Designing a minibinder for tRNA(Ile2) 2-agmatinylcytidine synthetase

The target is tRNA(Ile2) 2-agmatinylcytidine synthetase from Acidaminobacter, possibly just one domain of it.

Target sequence: MRVLIAIDDTDSLGTPGTGHHAEALRQKIEALGLGTTRYITRHQLYVHEEVPYTSHNSAMCFEAELVCGALAQVIALAQEHLLEVSEEGSDPGLCVAVRDQIQGLERLIAFGRQAKAGLVTKAMAYELAESTKVHLSEHGGTGGGVIGAIAGVGLRLNGHDGRIKGKIYAGAAGDSLKAAELKKVTGAERVCGLDGSHVDDSDQVGLCEDMVKMVYLNWERTILVHQDEARGWMTLPKNAYKCY

Starting binder: MIEEIKEILEHARKVQKRMGQLLAEQLKAYMRGELTDEELEEFQKDYRIANILIQILIEALERELKEEERKQ

Predicted structure:
Amino acid sequence: MRVLIAIDDTDSLGTPGTGHHAEALRQKIEALGLGTTRYITRHQLYVHEEVPYTSHNSAMCFEAELVCGALAQVIALAQEHLLEVSEEGSDPGLCVAVRDQIQGLERLIAFGRQAKAGLVTKAMAYELAESTKVHLSEHGGTGGGVIGAIAGVGLRLNGHDGRIKGKIYAGAAGDSLKAAELKKVTGAERVCGLDGSHVDDSDQVGLCEDMVKMVYLNWERTILVHQDEARGWMTLPKNAYKCY
Amino acid sequence: MIEEIKEILEHARKVQKRMGQLLAEQLKAYMRGELTDEELEEFQKDYRIANILIQILIEALERELKEEERKQ
């Protein structure tokens, strides 16, 4: 049984942690033998101008292949996890979607995009969850994190949003390797230019930094590169990922 | 008509490509010290919104094209 699990708003101002808590939940599912899980995507949502940068609302989403009959246990585990790890003053939310039971997939995708533009409410999130047959629940505070949780599912399903949580060592800064080898070392499925240009497996790619970030585009883990006049294809510096 | 949809879709994809080229140009200027952190971040905010909008348009046109081709 293939599921998407998303959480949001587990941390308070100045204490980043939703990605850490998503990783811990992913590991608990595997440790208890409830299924296998995939990489976590981070989906940045609308940032209200009156809210400090430290409350940038990012939903975390991962996929899991659950063992038969494990769905209810995984939902209970996730709810328990959020109550246990969420900080005072946070608004934790949980969404769990069974991929093959979703009704009206395009509505989930649309909601995720609307949430990036700040055009959604908690009431809309609950109405959407009911109509699309996904689990949505609050686990503290005002429950505002339900907006991000269901939006994270929608954005993951869309396949054209977000960053892959984590960084992968691929070599020393300044090193160069073939795109094929870079994909092998990092697990990336694609290397492409910022303008969508294709990068062949035989092309050389220079490393801007020793750790490589990936983005989630075309449902693939993607390494973005830019064309440097002197060095050819180069990976991006850390600060280039804020728009992903 | 199918041909009109295809033409608009081609233009939308060209716009998205040019937006990526502008992002690459801003990034290169930043790396040369010609932009502050704040200036790059402000451009990235605009880029994120613009890219969401153009991607929505592309997907809507792709859906419309499939529907029109199904009617043929």
């Amino acid at each position: 049984m293939r599921v998407l699990i998303a959480i949001d708003d587990t941390d308070s101002l100045g204490t980043p942690g939703t990605g850490h808590h998503a990783e811990a939940l992913r590991q608990k599912i595997e440790a208890l033998g409830l299924g296998t899980t995939r990489y976590i995507t981070r989906h940045q949502l609308y940032v209200h101008e009156e809210v400090p940068y430290t409350s940038h609302n990012s939903a975390m989403c991962f996929e899991a292949e659950l063992v038969c009959g494990a769905l209810a246990q995984v939902i209970a585990l996730a709810q328990e996890h959020l109550l246990e790890v969420s900080e005072e003053g946070s608004d934790p939310g949980l969404c769990v979607a069974v991929r093959d039971q979703i009704q009206g997939l395009e509505r989930l995708i649309a909601f995720g995009r609307q949430a990036k533009a700040g055009l959604v409410t908690k009431a809309m999130a609950y109405e959407l969850a009911e109509s699309t047959k996904v689990h949505l629940s609050e686990h503290g505070g005002t429950g505002g994190g339900v907006i991000g949780a269901i939006a994270g599912v929608g954005l993951r399903l869309n396949g054209h949003d977000g960053r892959i949580k984590g960084k992968i060592y691929a070599g020393a800064a300044g090193d160069s390797l073939k795109a094929a080898e870079l994909k092998k070392v990092t697990g990336a499925e694609r290397v492409c230019g910022l303008d969508g240009s294709h990068v062949d497996d035989s092309d050389q790619v220079g490393l801007c930094e020793d750790m490589v970030k990936m983005v989630y585009l075309n449902w693939e883990r993607t390494i973005l590169v830019h064309q440097d006049e002197a060095r050819g294809w180069m990976t991006l510096p850390k600060n280039a990922y804020k728009c992903y | 008509m199918i041909e009109e949809i295809k033409e608009i879709l081609e233009h939308a994809r060209k716009v998205q490509k040019r937006m990526g080229q502008l992002l690459a140009e801003q990034l290169k200027a930043y790396m040369r010290g010609e932009l502050t952190d704040e200036e790059l971040e402000e451009f990235q905010k605009d880029y994120r919104i613009a890219n969401i909008l153009i991607q929505i348009l592309i997907e809507a046109l792709e859906r419309e094209l499939k529907e029109e081709e199904r009617k043929q």

All structures and binding outcomes here are computed, not measured.

Problem: In the binder's first helix, Q21 touches target D195 and L27 touches target P237 and A240. In its second, Q44 hydrogen-bonds to the target backbone at N239 and A240. Do Q21R, L27I and Q44A together sacrifice predicted binding strength?

Solution: Yes, a great deal. R21 finds no lasting partner, I27 shifts to target L194 and C243, and A44 only touches C243. The lost hydrogen bonds may matter, but this trial cannot separate the swaps.

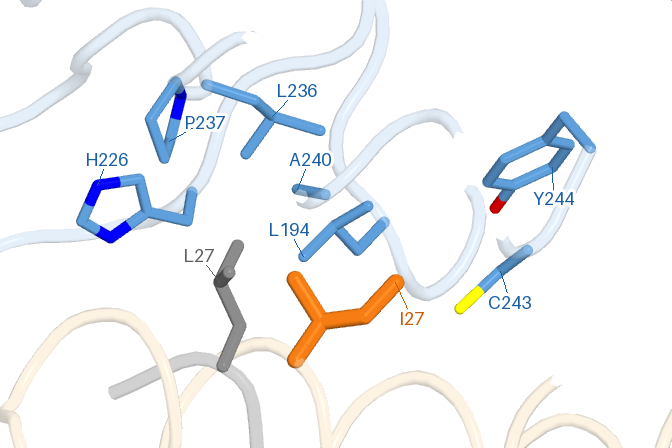
L27I near target L194, P237, A240 and C243, with the old side chain gray, the new one orange and target residues blue. The close-ups each come from a single predicted structure, whose polar contacts are dashed; the discussion ignores those that don't recur across predictions.

Problem: Binder E41 forms a salt bridge with target K242, Q44 bonds to the target backbone, and Q55 rests against target H160. Following E41K, Q44T and Q55E, how does predicted binding compare with the running best?

Solution: It is worse. The binder shifts, and although E55 pairs with target R113, the salt bridge to K242 and the backbone bonds disappear. Threonine is probably too short to replace glutamine.

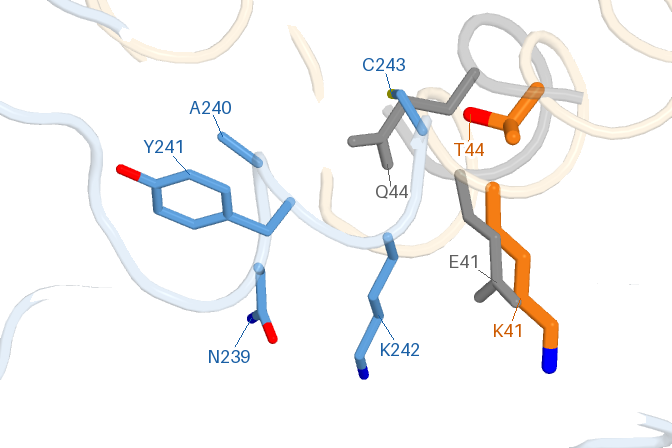
Q44T and E41K beside target N239, A240 and K242.

Problem: Binder G20 grazes target L194 and D195, Q44 holds the target backbone, and I56 leans on target R113. Is the G20N, Q44M, I56L version predicted to be a better binder than the running best?

Solution: No, it is far poorer, with no reliable placement on the target. Methionine cannot reproduce glutamine's hydrogen bonds, which may contribute.

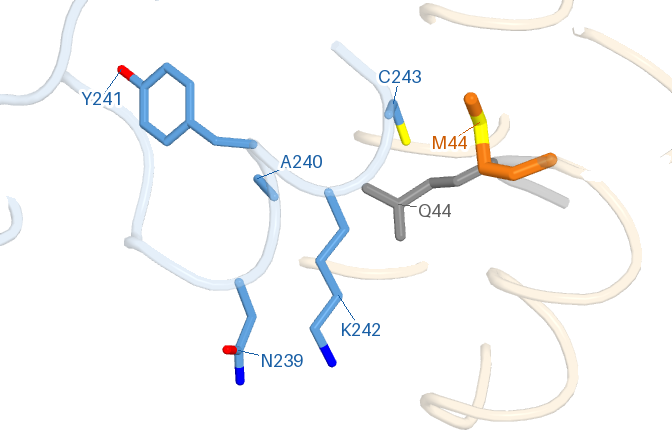
Q44M beside target N239, A240 and C243.

Problem: Binder G20 skims target L194 and D195, L27 meets P237 and A240, and Y47 meets C243. Do G20N, L27Y and Y47F sacrifice predicted strength?

Solution: Yes, heavily. Y27 additionally reaches target L194, H226 and L236, while N20 and F47 keep similar contacts. However, binder K17 and Q21 lose target D195, and R48 loses C243. Added bulk on the first helix may disturb its seating.

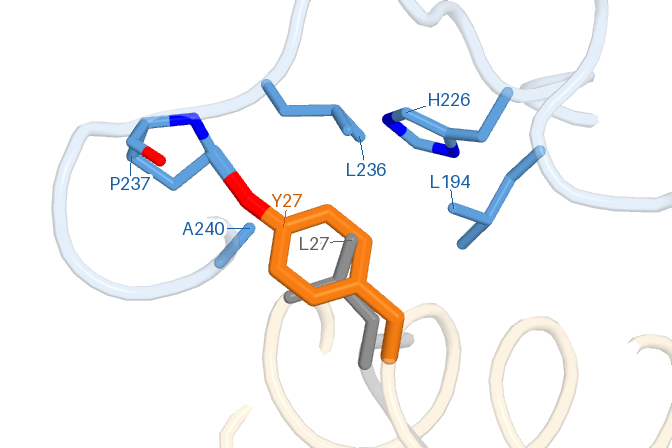
L27Y among target L194, H226, L236, P237 and A240.

Problem: Binder L40 brushes target N239, E41 pairs with K242, and Q44 bonds to the N239 and A240 backbone. Following L40T, E41D and Q44R, how is the binder expected to compare with the running best?

Solution: It is expected to bind worse. T40 still brushes target N239 and R44 bonds to it, but the A240 bond is gone, and the shorter D41 hardly reaches K242. Either loss could contribute.

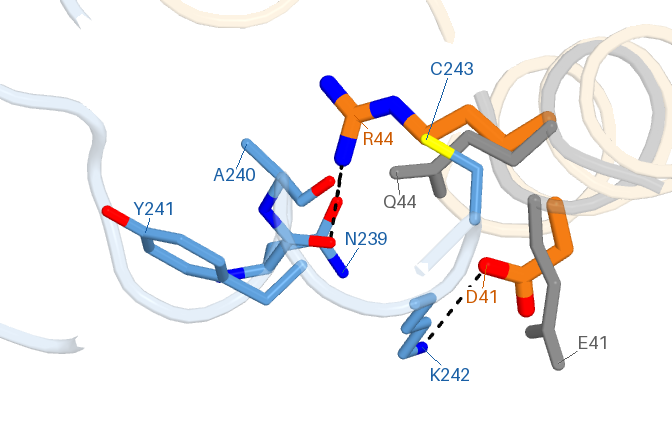
Q44R and E41D near target N239, A240 and K242.

Problem: Binder Q55 lies against H160 in a target loop. Is the Q55H version a better predicted binder?

Solution: No, it is poorer. H55 makes only glancing contact with target H160, suggesting that a stiff ring fits here less well than flexible glutamine.

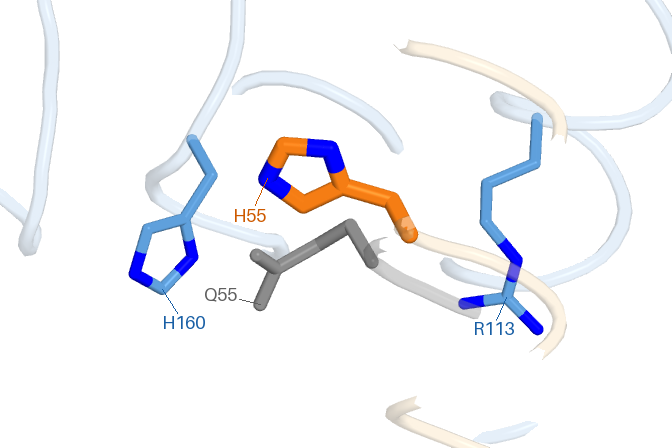
Q55H near target R113 and H160.

Problem: Binder R48 lies against the target's Q44 and C243. Does R48H sacrifice predicted strength?

Solution: Yes, severely, and no dependable bound arrangement emerges. Histidine is shorter and mostly uncharged, so this site may need reach, positive charge or both.

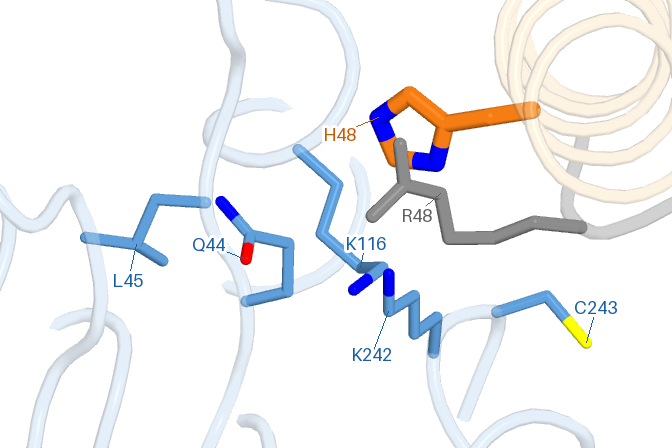
R48H near target Q44, K116, K242 and C243.

Problem: The binder's Q44 bonds to the target backbone at N239 and A240 and touches C243. Following Q44E alone, how does predicted binding compare?

Solution: It is far worse, and the binder's placement becomes uncertain. Glutamate keeps the shape but replaces the amide NH2 with a charged oxygen. The likely problem is that it cannot donate hydrogen bonds to backbone carbonyls.

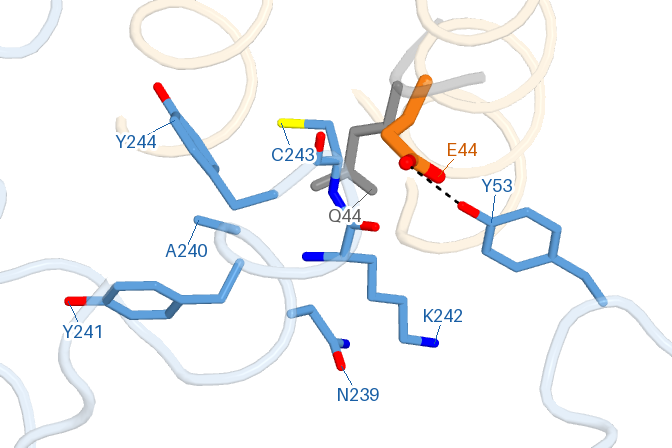
Q44E near target N239, A240, K242 and C243.

Problem: Binder I52, in the second helix, touches K116 on a target helix. Is the I52F version predicted to be a better binder than the running best?

Solution: Yes, it is the better binder, and I52F is carried forward. F52 contacts both target K116 and R113. Its ring plausibly suits their long hydrocarbon stems and positive tips.

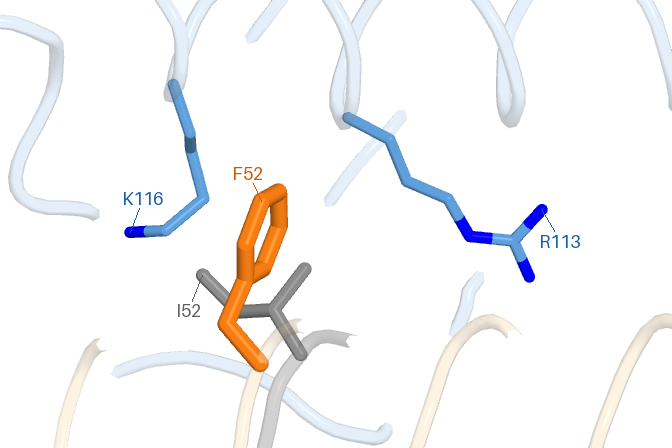
I52F beside target R113 and K116.

Problem: Binder Q44 still bonds to the target backbone at N239 and A240. Does Q44A by itself sacrifice predicted strength?

Solution: Yes, by a wide margin. A44 touches target K242 and C243 but loses the hydrogen bonds. This isolated swap suggests that nonpolar contact cannot replace them.

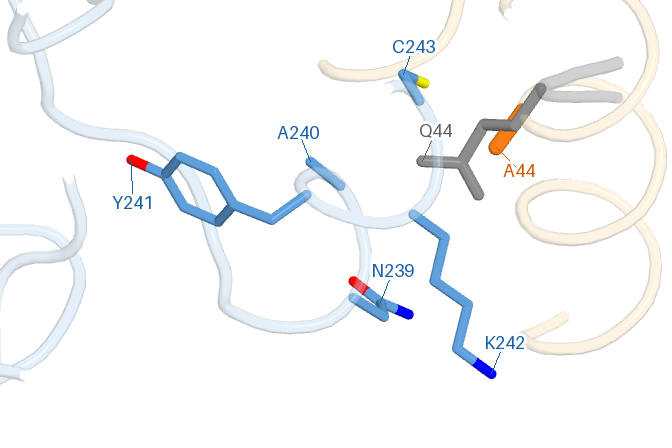
Q44A beside target N239, A240, K242 and C243.

Problem: Binder G20 skims target L194 and D195, Q44 grips the target backbone, and R63 sits near the like-charged target R113. Following G20A, Q44R and R63H, how does predicted binding compare?

Solution: It is far worse, with no trustworthy model of the complex. Replacing binder Q44 is a suspect, though the other swaps may add to the loss.

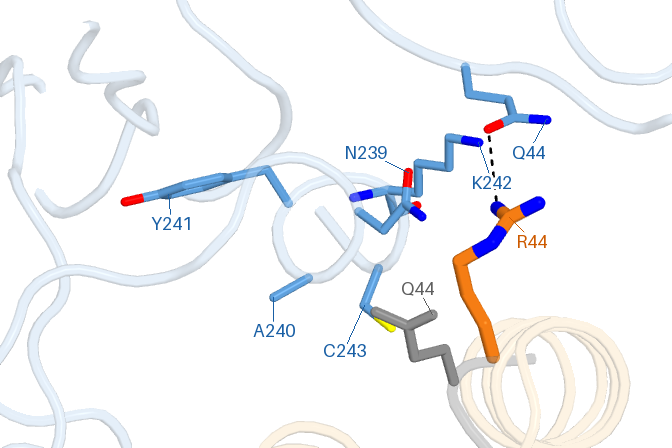
Q44R near target N239, A240 and C243.

Problem: Binder Q44 bonds to the target backbone, I56 touches target R113, and E59 pairs with R113 and hydrogen-bonds to N158. Is the Q44M, I56F, E59D version a better predicted binder?

Solution: No, it is much poorer and finds no convincing position. Losing the amide at binder position 44 could suffice, so little can be said of the other swaps.

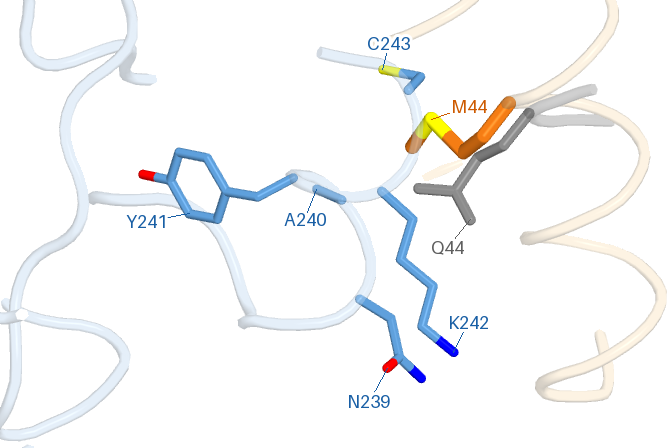
Q44M near target N239, A240, K242 and C243.

Problem: Binder K17 touches target D195, A24 grazes L194, and E59 engages R113 and N158. Do K17N, A24W and E59R sacrifice predicted strength?

Solution: Yes, greatly, and the binder cannot be placed reliably. Tryptophan may crowd target L194, and arginine may repel target R113, but neither idea is tested alone.

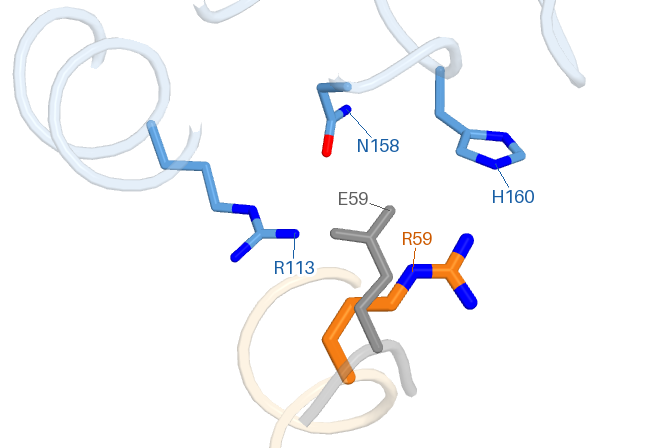
E59R near target R113, N158 and H160.

Problem: Binder E41 pairs with target K242, K45 has no lasting partner, and R48 bonds to the backbone of target Q44, touches C243 and lies near the like-charged K116. Following E41D, K45A and R48W, how does predicted binding compare?

Solution: It is far worse. D41 keeps the salt bridge and A45 stays free. W48 contacts target Y53, K116 and C243 but loses the hydrogen bond, and binder L23 loses C243. As with histidine, a ring seems ill-suited to position 48.

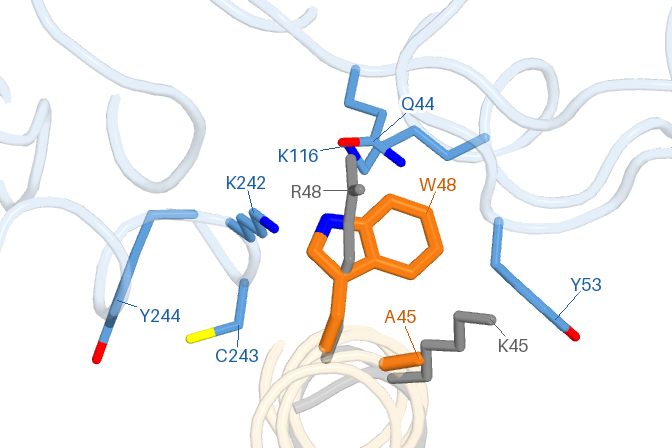
R48W and K45A near target Q44, Y53, K116 and C243.

Problem: Binder R48 contacts target Q44 and C243, N51 has no regular partner, and E59 engages target R113 and N158. Is the R48K, N51R, E59Q version predicted to be a better binder than the running best?

Solution: Yes, it is better, and all three swaps are kept. K48 hydrogen-bonds to target Q44 and the K242 backbone. R51 bonds to the target's C243 backbone and lies against Y244, which binder Y47 now also engages. Q59 gives up the salt bridge but keeps its bond to N158. A firmer hold on the target's tail may explain the gain, though no swap earns the credit alone.

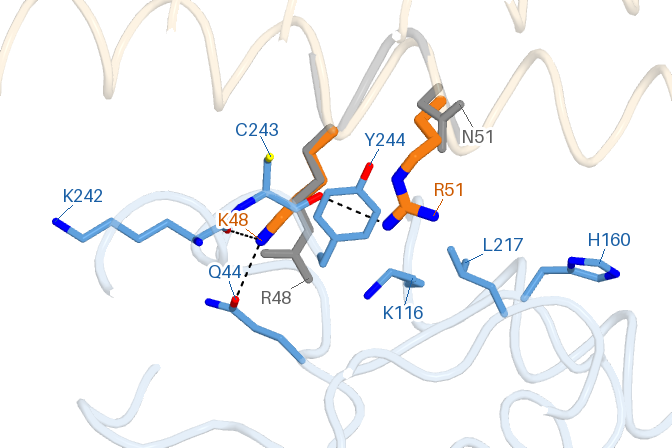
R48K and N51R near target Q44, K242, C243 and Y244.

Problem: Binder L40 brushes target N239, Q55 touches H160, and Q59 bonds to N158. Do L40I, Q55N and Q59M sacrifice predicted strength?

Solution: Yes, a large amount. I40 loses contact, N55 scarcely reaches target H160, and M59 touches N158 without hydrogen bonding. Binder R51 also loses its backbone bond. Reach at 55 and polarity at 59 may both matter.

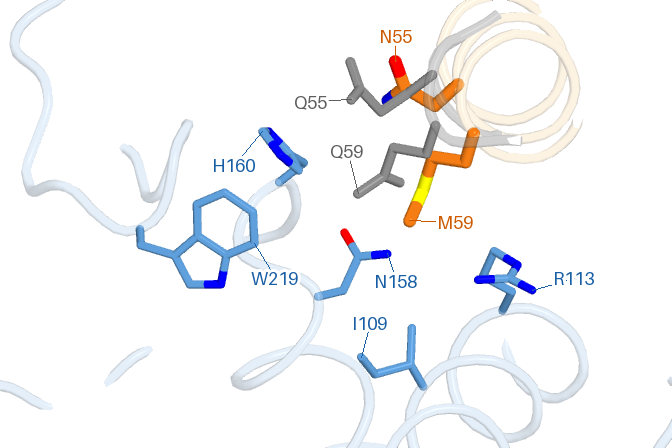
Q59M and Q55N near target R113, N158 and H160.

Problem: Binder R63 forms a salt bridge with target E106 while sitting near target R113. Following R63A, how does predicted binding compare with the running best?

Solution: It is comparable, and the running best is unchanged. A63 makes no lasting contact. Perhaps the lost attraction and the relieved repulsion roughly cancel.

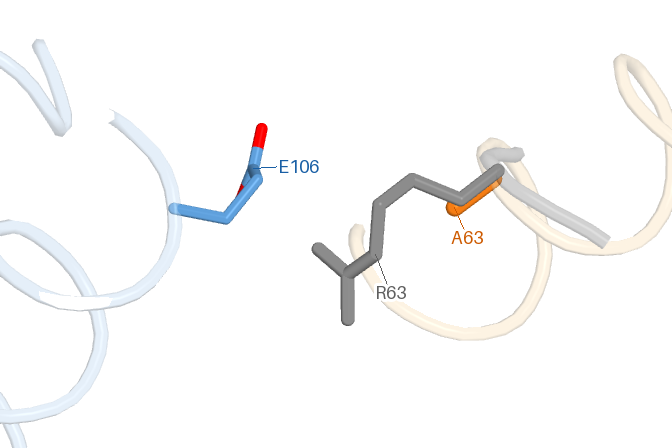
R63A beside target E106.

The overall best design carries R48K, N51R, I52F and E59Q, and is predicted to bind far better than the start.

Final binder: MIEEIKEILEHARKVQKRMGQLLAEQLKAYMRGELTDEELEEFQKDYKIARFLIQILIQALERELKEEERKQ

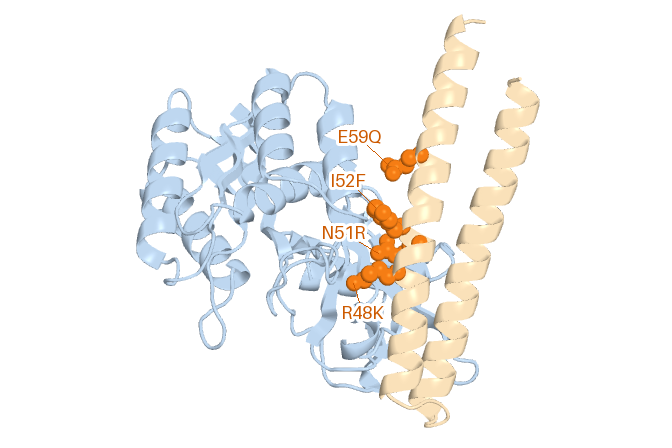
The whole final complex, with the target pale blue, the binder pale orange and side chains that differ from the start as orange spheres.

The predictions favor a binder that grips the target's tail, N239 to Y244, through hydrogen bonds. The clearest requirement is glutamine at binder position 44, since every design replacing it fares worse. Lysine at 48 and arginine at 51, tested only together with E59Q, offer long, flexible donors to the target backbone, while Y30 and Y47 bond to target N239 and Y244.

Further along the second helix, the predictions favor phenylalanine at 52 against target R113 and K116, glutamine at 55 against H160, and a hydrogen-bonding side chain at 59 for N158. The salt bridge at 63 appears dispensable. On the first helix, L23, L27 and M31 supply nonpolar contact around target L194, A240 and P237. The predictions argue against rings at 48, histidine at 55 and, less certainly, extra bulk at 20, 24 and 27.